The target is the bacterial tRNA threonylcarbamoyladenosine biosynthesis protein TsaE.

Target sequence: MHLQLHTTSPEETEAYGARLARVLQPRTIVGLVGDLGAGKTCFVRGLATGLGIAPDEVHSPTFTLIAEYPGGRLPLYHIDLYRLEGAAIEELGLEEYLFGAGVSAIEWFRFLPSELMPEYMLVTIAFGAGDDERVLTFSARGERYEHILRALMSSRSSEET

Starting binder sequence: LSPGMRRWIREAFEELDRIERLIRAGRLEEASRSQHALAKEVMDRAAASDDEAEHESFRRIWRKHVKVVRKLKEAQERQRAAQ

Computed backbone of the complex, before any changes:
């Protein structure tokens, strides 16, 4: 099950992150895939906003690997696997976040073996035709995440409250 | 932990051992199906639980599961390369 959307600005990409966050439940996994500069961290700022976390606090955790934001409706675990390439995944302690109470937003999700992640929401962010244009593809894996995606699709877009 | 949960945890570790034996035997498709079924059951139970002691057990299972999947992927790559 998947949904494809186009965005024309970073603000619109953030808005879709916020909409997804409003329908997320505890212990969810949001995988983010896209090239450098595609908007993965922008989308995560949107997730933070939708959880009630100050988006200005959200920075790419590429050098720190993991950042925790406990203050919203659900904790947000912002994980960036870019530097994992070639390293042993079992040494990262990811289970503390995956089996925690919050939302795990994982940039460079492709570096996780898909065999270990039977269920997740995948957000692929690709460049569009224009400089600020992006193509967002939401792919649900597992029945729990298909329910989440249907909830996202049912919400009215565009209005901020 | 409840006695039922302790039993299930033991069975999960035994299943991981069985999957490792399948990998060593070259029965990679069976190992793949079995590890996928276990991953789903662990994630389903984790999603349904607010019990921290249960979550600690799910983390322990996951840590071993990661190593088993790495062995499975390595074995699959060797089989592909041998073609």
């Amino acid at each position: 099950m998947h949904l494809q959307l186009h965005t024309t600005s970073p603000e619109e990409t953030e808005a879709y992150g916020a909409r997804l966050a409003r329908v997320l439940q505890p212990r969810t996994i949001v995988g983010l895939v896209g090239d450098l500069g595609a908007g993965k961290t922008c989308f995560v700022r949107g997730l933070a906003t939708g959880l009630g976390i100050a988006p200005d606090e959200v920075h790419s955790p590429t050098f720190t690997l993991i950042a925790e934001y406990p203050g919203g409706r659900l904790p947000l675990y912002h994980i960036d696997l870019y530097r994992l390439e070639g390293a042993a995944i079992e040494e990262l302690g990811l289970e503390e976040y995956l089996f925690g109470a919050g939302v795990s937003a994982i940039e460079w999700f492709r570096f996780l073996p898909s065999e270990l992640m039977p269920e997740y929401m995948l957000v692929t962010i690709a460049f569009g035709a224009g400089d600020d244009e992006r193509v967002l593809t939401f792919s649900a894996r597992g029945e729990r995440y298909e329910h989440i995606l249907r909830a996202l699709m049912s919400s009215r877009s565009s209005e901020e409250t | 932990l409840s006695p039922g949960m302790r039993r299930w945890i033991r069975e999960a570790f035994e299943e991981l051992d069985r999957i490792e034996r399948l990998i060593r035997a070259g029965r990679l498709e069976e190992a793949s199906r079995s590890q996928h079924a276990l991953a789903k059951e662990v994630m389903d139970r984790a999603a349904a639980s607010d019990d921290e002691a249960e979550h600690e057990s799910f983390r322990r299972i996951w840590r071993k599961h990661v190593k088993v999947v790495r062995k499975l992927k390595e074995a699959q790559e060797r089989q592909r390369a041998a073609q």

All structures and binding effects here are model predictions, and experiments might show otherwise.

## Trial 1

Problem: Say whether making A39M and W62F in the starting binder raises predicted binding.

Solution: It does, and this becomes the running best. On binder helix 2, M39 keeps alanine's contact with target P118. On helix 3, F62 rests against target E95, L98 and F99 as tryptophan did, though it loses L116. Binder H36 and V69 also reach target P118 and P113, respectively. Both new side chains plausibly suit this largely nonpolar patch, but their contributions cannot be separated.

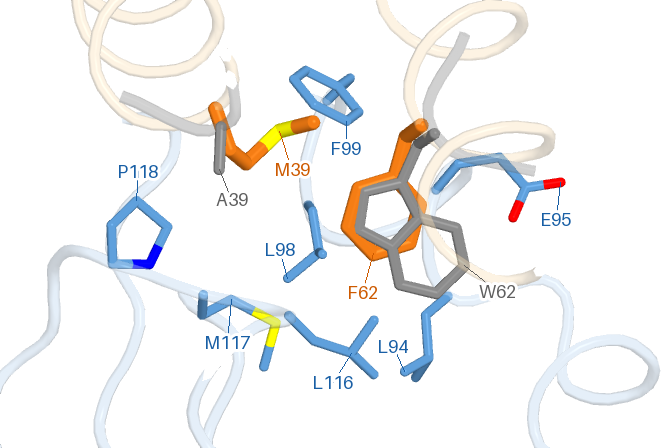
W62F and A39M near target L98, F99, L116 and P118, with old side chains in gray, new ones in orange and target residues in blue. Throughout, dashed lines are the polar contacts of just the one model drawn; the text counts only contacts that most of the models share.

## Trial 2

Problem: Relative to the running best, is the variant with K40N and Q76N predicted to bind more tightly or more loosely?

Solution: More loosely, so both changes are discarded. N40 still touches target P118 but cannot form lysine's salt bridge to E119. Binder Q76 only grazes target E115, and N76 has no lasting contact. Binder K73 also loses its salt bridge to E115. Weaker charge pairing with these glutamates is the likely cost.

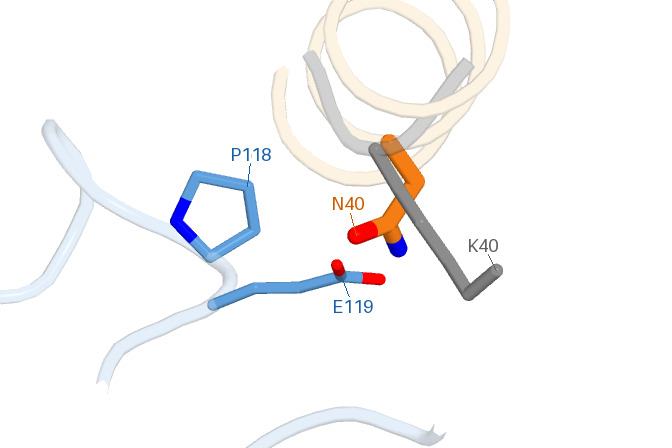
K40N beside target P118 and E119.

## Trial 3

Problem: I'm tempted to drop H55F from the panel. Would that mean missing a better predicted binder?

Solution: Yes, keep it; predicted binding improves, and H55F joins the running best. Both rings lie against target R27 from binder helix 3, while binder S49 and D50 lose a backbone hydrogen bond and a salt bridge to that arginine. The contacts alone do not explain the gain, though a less polar side chain may sit better along arginine's carbon stem.

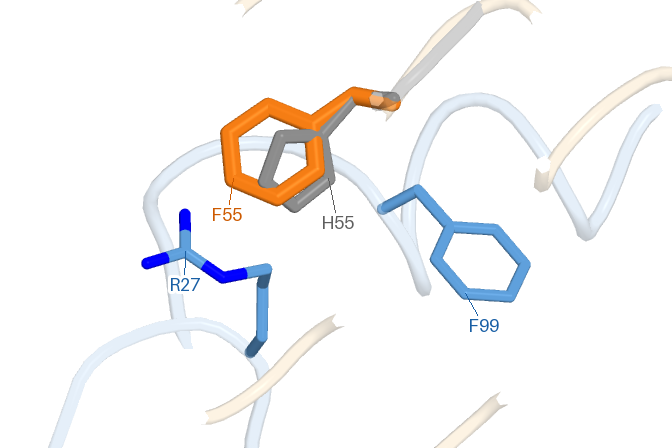
H55F with target R27 and F99.

## Trial 4

Problem: Should P3A be avoided?

Solution: Not necessarily; it is predicted to be neutral, and the running best stands. Position 3 lies in binder helix 1, where neither proline nor alanine makes steady contact with the target.

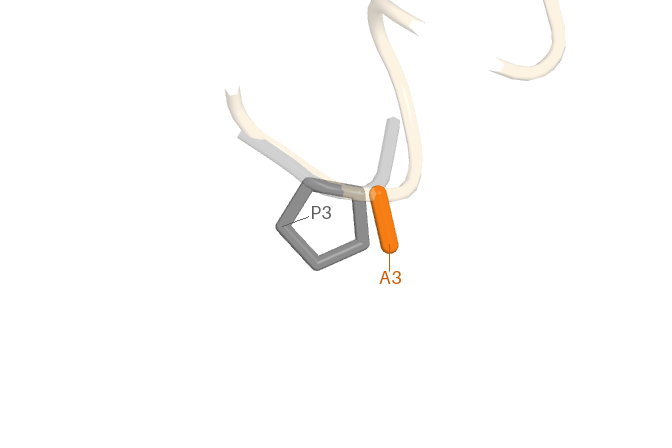
P3A, with no target residue near enough to draw.

## Trial 5

Problem: True or false: with Q35M, M43F, H65A and V66A, the binder is no longer predicted to bind as well as the running best.

Solution: False; predicted binding improves, and all four changes carry forward. F43, on helix 2, keeps methionine's contacts with target F99 and P118 and adds I29 and L98. M35 lies against target E115, as glutamine did. A65 gives up histidine's hydrogen bond to the target L116 backbone, and A66 loses target I89 but retains E90 and L116.

Nearby, binder S32 gains a hydrogen bond to target E115, and binder M39 reaches target L116. Fuller hydrophobic packing by F43 is a plausible explanation, but no change is tested alone.

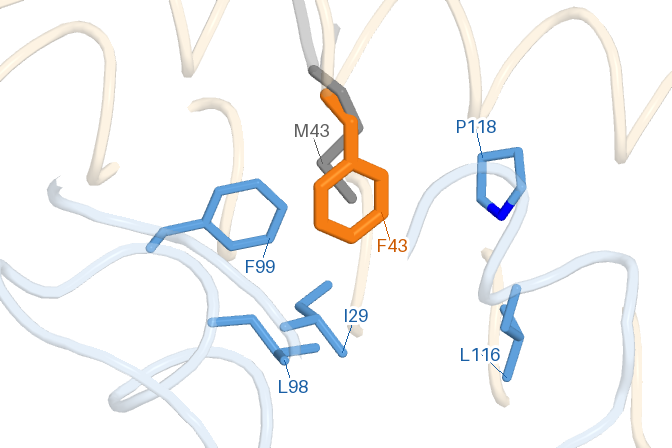
M43F among target I29, L98, F99, L116 and P118.

## Trial 6

Problem: Which direction does predicted binding move with V42I and V69T?

Solution: Nowhere; it stays flat, and neither change is kept. I42 meets target F99, and T69 meets P113 and L116, just as the valines did. Binder A66 slips off target L116. The replacements are branched like valine and close to it in size, which probably preserves the fit.

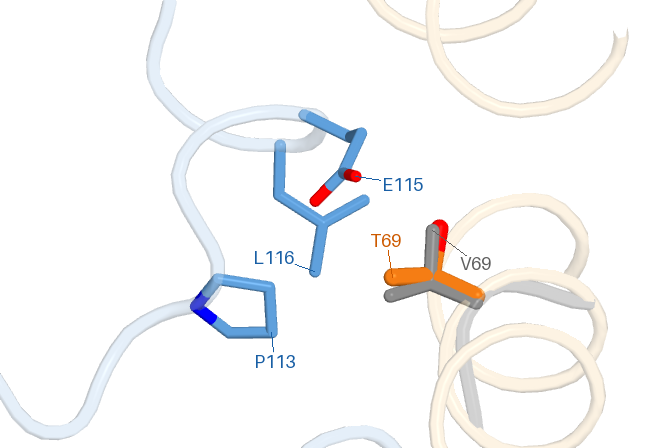
V69T near target P113, E115 and L116.

## Trial 7

Problem: Say whether combining H36I, M39S, K40N and V69W raises predicted binding.

Solution: It doesn't; it lowers it sharply, and the set is discarded. I36 and S39 lose their predecessors' packing against target P118, although S39 hydrogen-bonds to the L116 backbone. N40 only brushes P118 and lacks the salt bridge to E119. The bulky W69 trades target P113 for E115, which binder S32 and M35 no longer touch. Helix 2 appears to lose much of its hold, though no single change can be blamed.

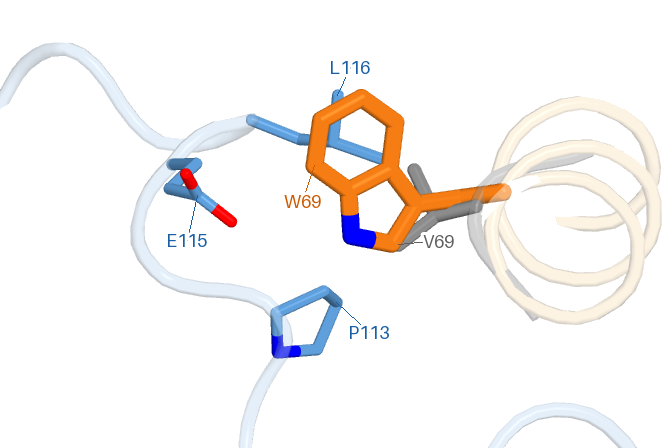
V69W near target P113, E115 and L116.

## Trial 8

Problem: Compared with the running best, is the variant with D44Y and A65N a tighter or a looser binder in the model?

Solution: Looser, so neither change stays. Y44 removes a negative charge near target E119 but makes no steady contact. N65 hydrogen-bonds to the target E115 backbone, where alanine only skims L116. Both sound helpful, yet binder M39 loses target L116, and binder F43 exchanges target I29 and P118 for M117. Disturbed hydrophobic packing may outweigh the polar gains.

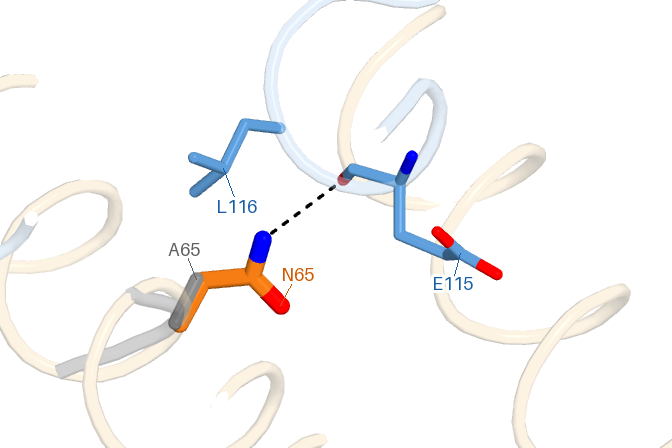
A65N beside target E115 and L116.

## Trial 9

Problem: Would leaving H36Y off the panel mean missing a better predicted binder?

Solution: No, it is expected to bind about the same, so H36 stays. Histidine rests on target E115 and P118 from helix 2. Tyrosine gives up E115, keeps P118, and hydrogen-bonds to the P118 backbone and to R141. These bonds may merely repay the lost contact and the cost of displacing water.

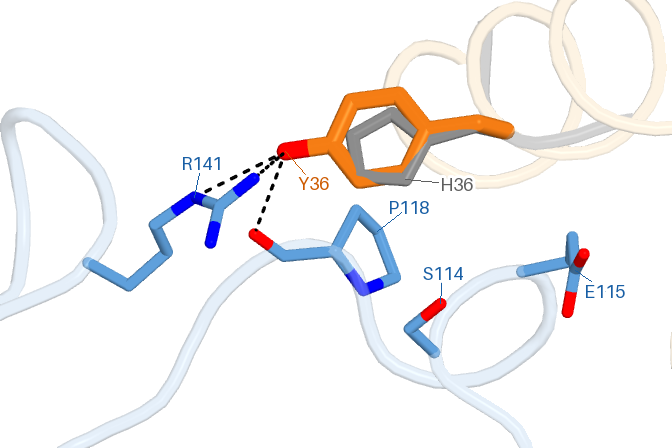
H36Y with target S114, E115, P118 and R141.

## Trial 10

Problem: Should the pairing of S32W and F58L be avoided?

Solution: Yes, predicted binding drops, and the running best is unchanged. W32 touches and hydrogen-bonds to target E115, as serine does. On helix 3, L58 scarcely reaches target F99, against which phenylalanine packs. Binder F43 also loses target L98, and binder A66 loses L116. Thinner cover over the hydrophobic patch is a likely cause, although tryptophan's bulk could contribute.

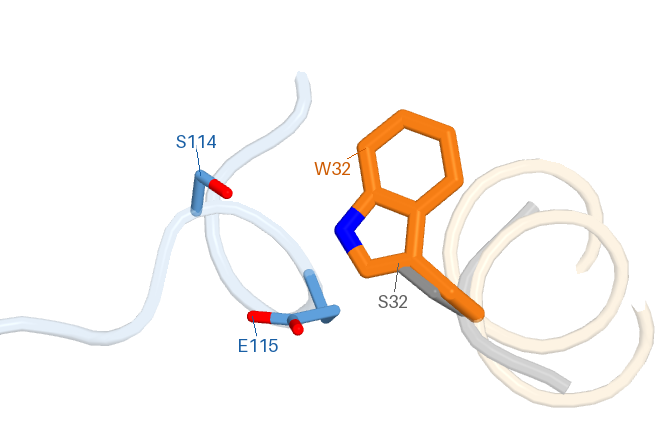
S32W beside target S114 and E115.

## Trial 11

Problem: True or false: with R63A and A66G, predicted binding falls short of the running best.

Solution: False; it is about as good, though the changes are not adopted. A63 loses arginine's salt bridges to target E95 and E96, and G66 retains only a faint touch on E90 and L116. The contacts suggest a loss that does not appear. Perhaps these salt bridges add little when water competes for the charges.

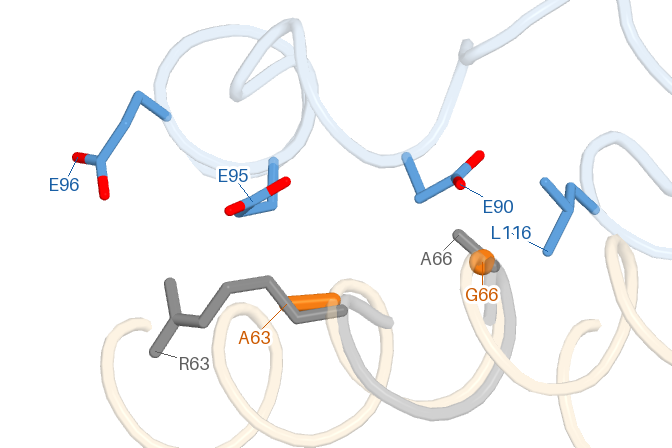
R63A and A66G with target E90, E95, E96 and L116.

## Trial 12

Problem: Which way does predicted binding move with M35Y and R63I?

Solution: Steeply downward, so both are discarded. Y35 moves from methionine's place against target E115 to L116, hydrogen-bonding to its backbone. Binder S32 loses target E115, and binder M39 loses L116. I63 touches target E95 but forms no salt bridges. Since trial 11 tolerates losing those bridges, a shift along helix 2 or a poor fit of isoleucine beside the glutamates seems a likelier cause.

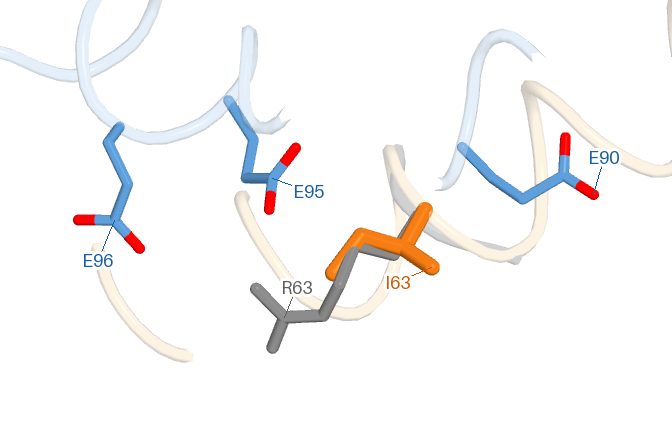
R63I facing target E90, E95 and E96.

## Trial 13

Problem: Say whether A46W together with R70H improves predicted binding.

Solution: It doesn't; binding is flat in the model, and neither is kept. W46 retains alanine's contact with target F99 and backbone hydrogen bond to R27, spreads over R27, T28, I29 and L98, and hydrogen-bonds to the G100 backbone. However, binder F43 loses target I29 and L98, and H70 lacks arginine's salt bridge to target E90. Tryptophan may largely be taking over surface that is already covered.

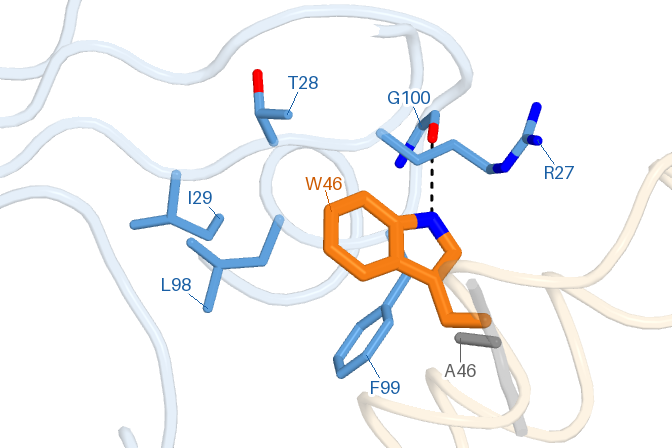
A46W among target R27, T28, I29, L98, F99 and G100.

## Trial 14

Problem: Relative to the running best, does M35Y alone give tighter or looser predicted binding?

Solution: Looser, so M35 stays. Here tyrosine lies against target E115, as methionine does, but binder S32 again loses E115 and binder M39 again loses target L116. The rigid ring seems to displace its neighbors. The drop is smaller than in trial 12, suggesting that R63I adds harm in that combination.

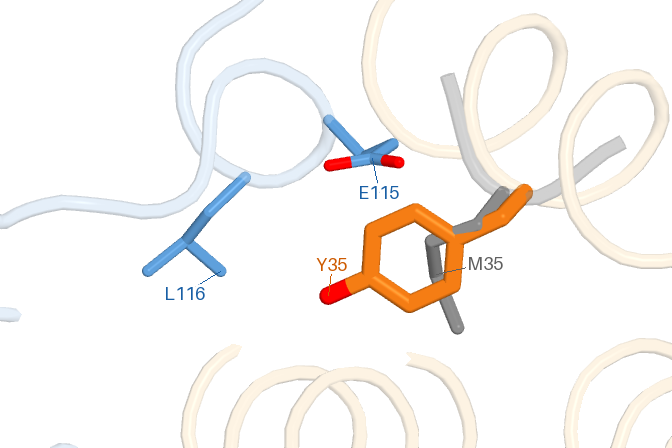
M35Y beside target E115 and L116.

## Trial 15

Problem: I'm tempted to skip the variant with F55L and Q76E. Would I miss a better predicted binder?

Solution: No, predicted binding is about the same, and the running best stands. L55 lies against target R27 as phenylalanine does, hinting that nonpolar character matters more here than a ring. E76 brings a like charge near target E115, where glutamine has no steady contact, with no evident net penalty.

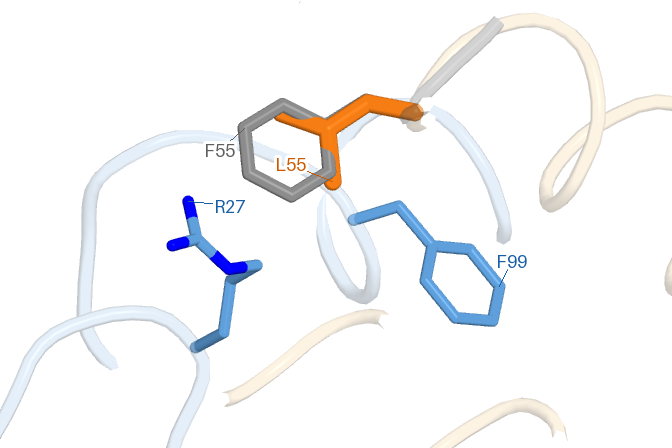
F55L with target R27 and F99.

## What the target wants

The best design comes from trial 5 and carries Q35M, A39M, M43F, H55F, W62F, H65A and V66A. It is predicted to bind far better than the starting binder, with a confidently modelled interface.

Final sequence: LSPGMRRWIREAFEELDRIERLIRAGRLEEASRSMHALMKEVFDRAAASDDEAEFESFRRIFRKAAKVVRKLKEAQERQRAAQ

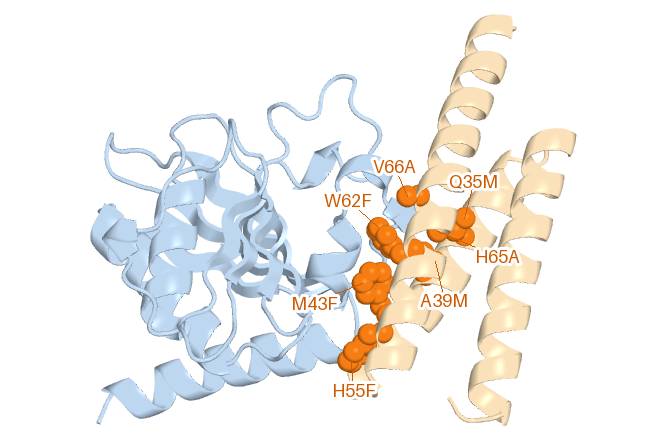
The final complex, with the target in pale blue, the binder in pale orange and side chains that differ from the start as orange spheres.

The predictions favor hydrophobic cover from binder helices 2 and 3 over target I29, L98, F99, L116 and P118. Binder F43, F58 and F62 supply aromatic rings, supported by M39 and compact side chains at 42 and 69. Against target R27, phenylalanine at binder position 55 outperforms histidine, the only gain traced to a single change, and leucine appears tolerable.

At target E115, the predictions favor flexible methionine over tyrosine at binder position 35, with S32 free to hydrogen-bond. Binder K40, R59, R70 and K73 pair with target E119, E96, E90 and E115, respectively. K40 looks worth keeping, although it is never changed alone, while the salt bridges from R63 and R70 appear more dispensable.

The predictions argue against tyrosine at binder position 35 and, less certainly, against tryptophan at 32 or 69, isoleucine at 63, and smaller side chains at 39 or 58. Extra hydrogen bonds or bulk bring no predicted benefit here when they come at the expense of existing packing.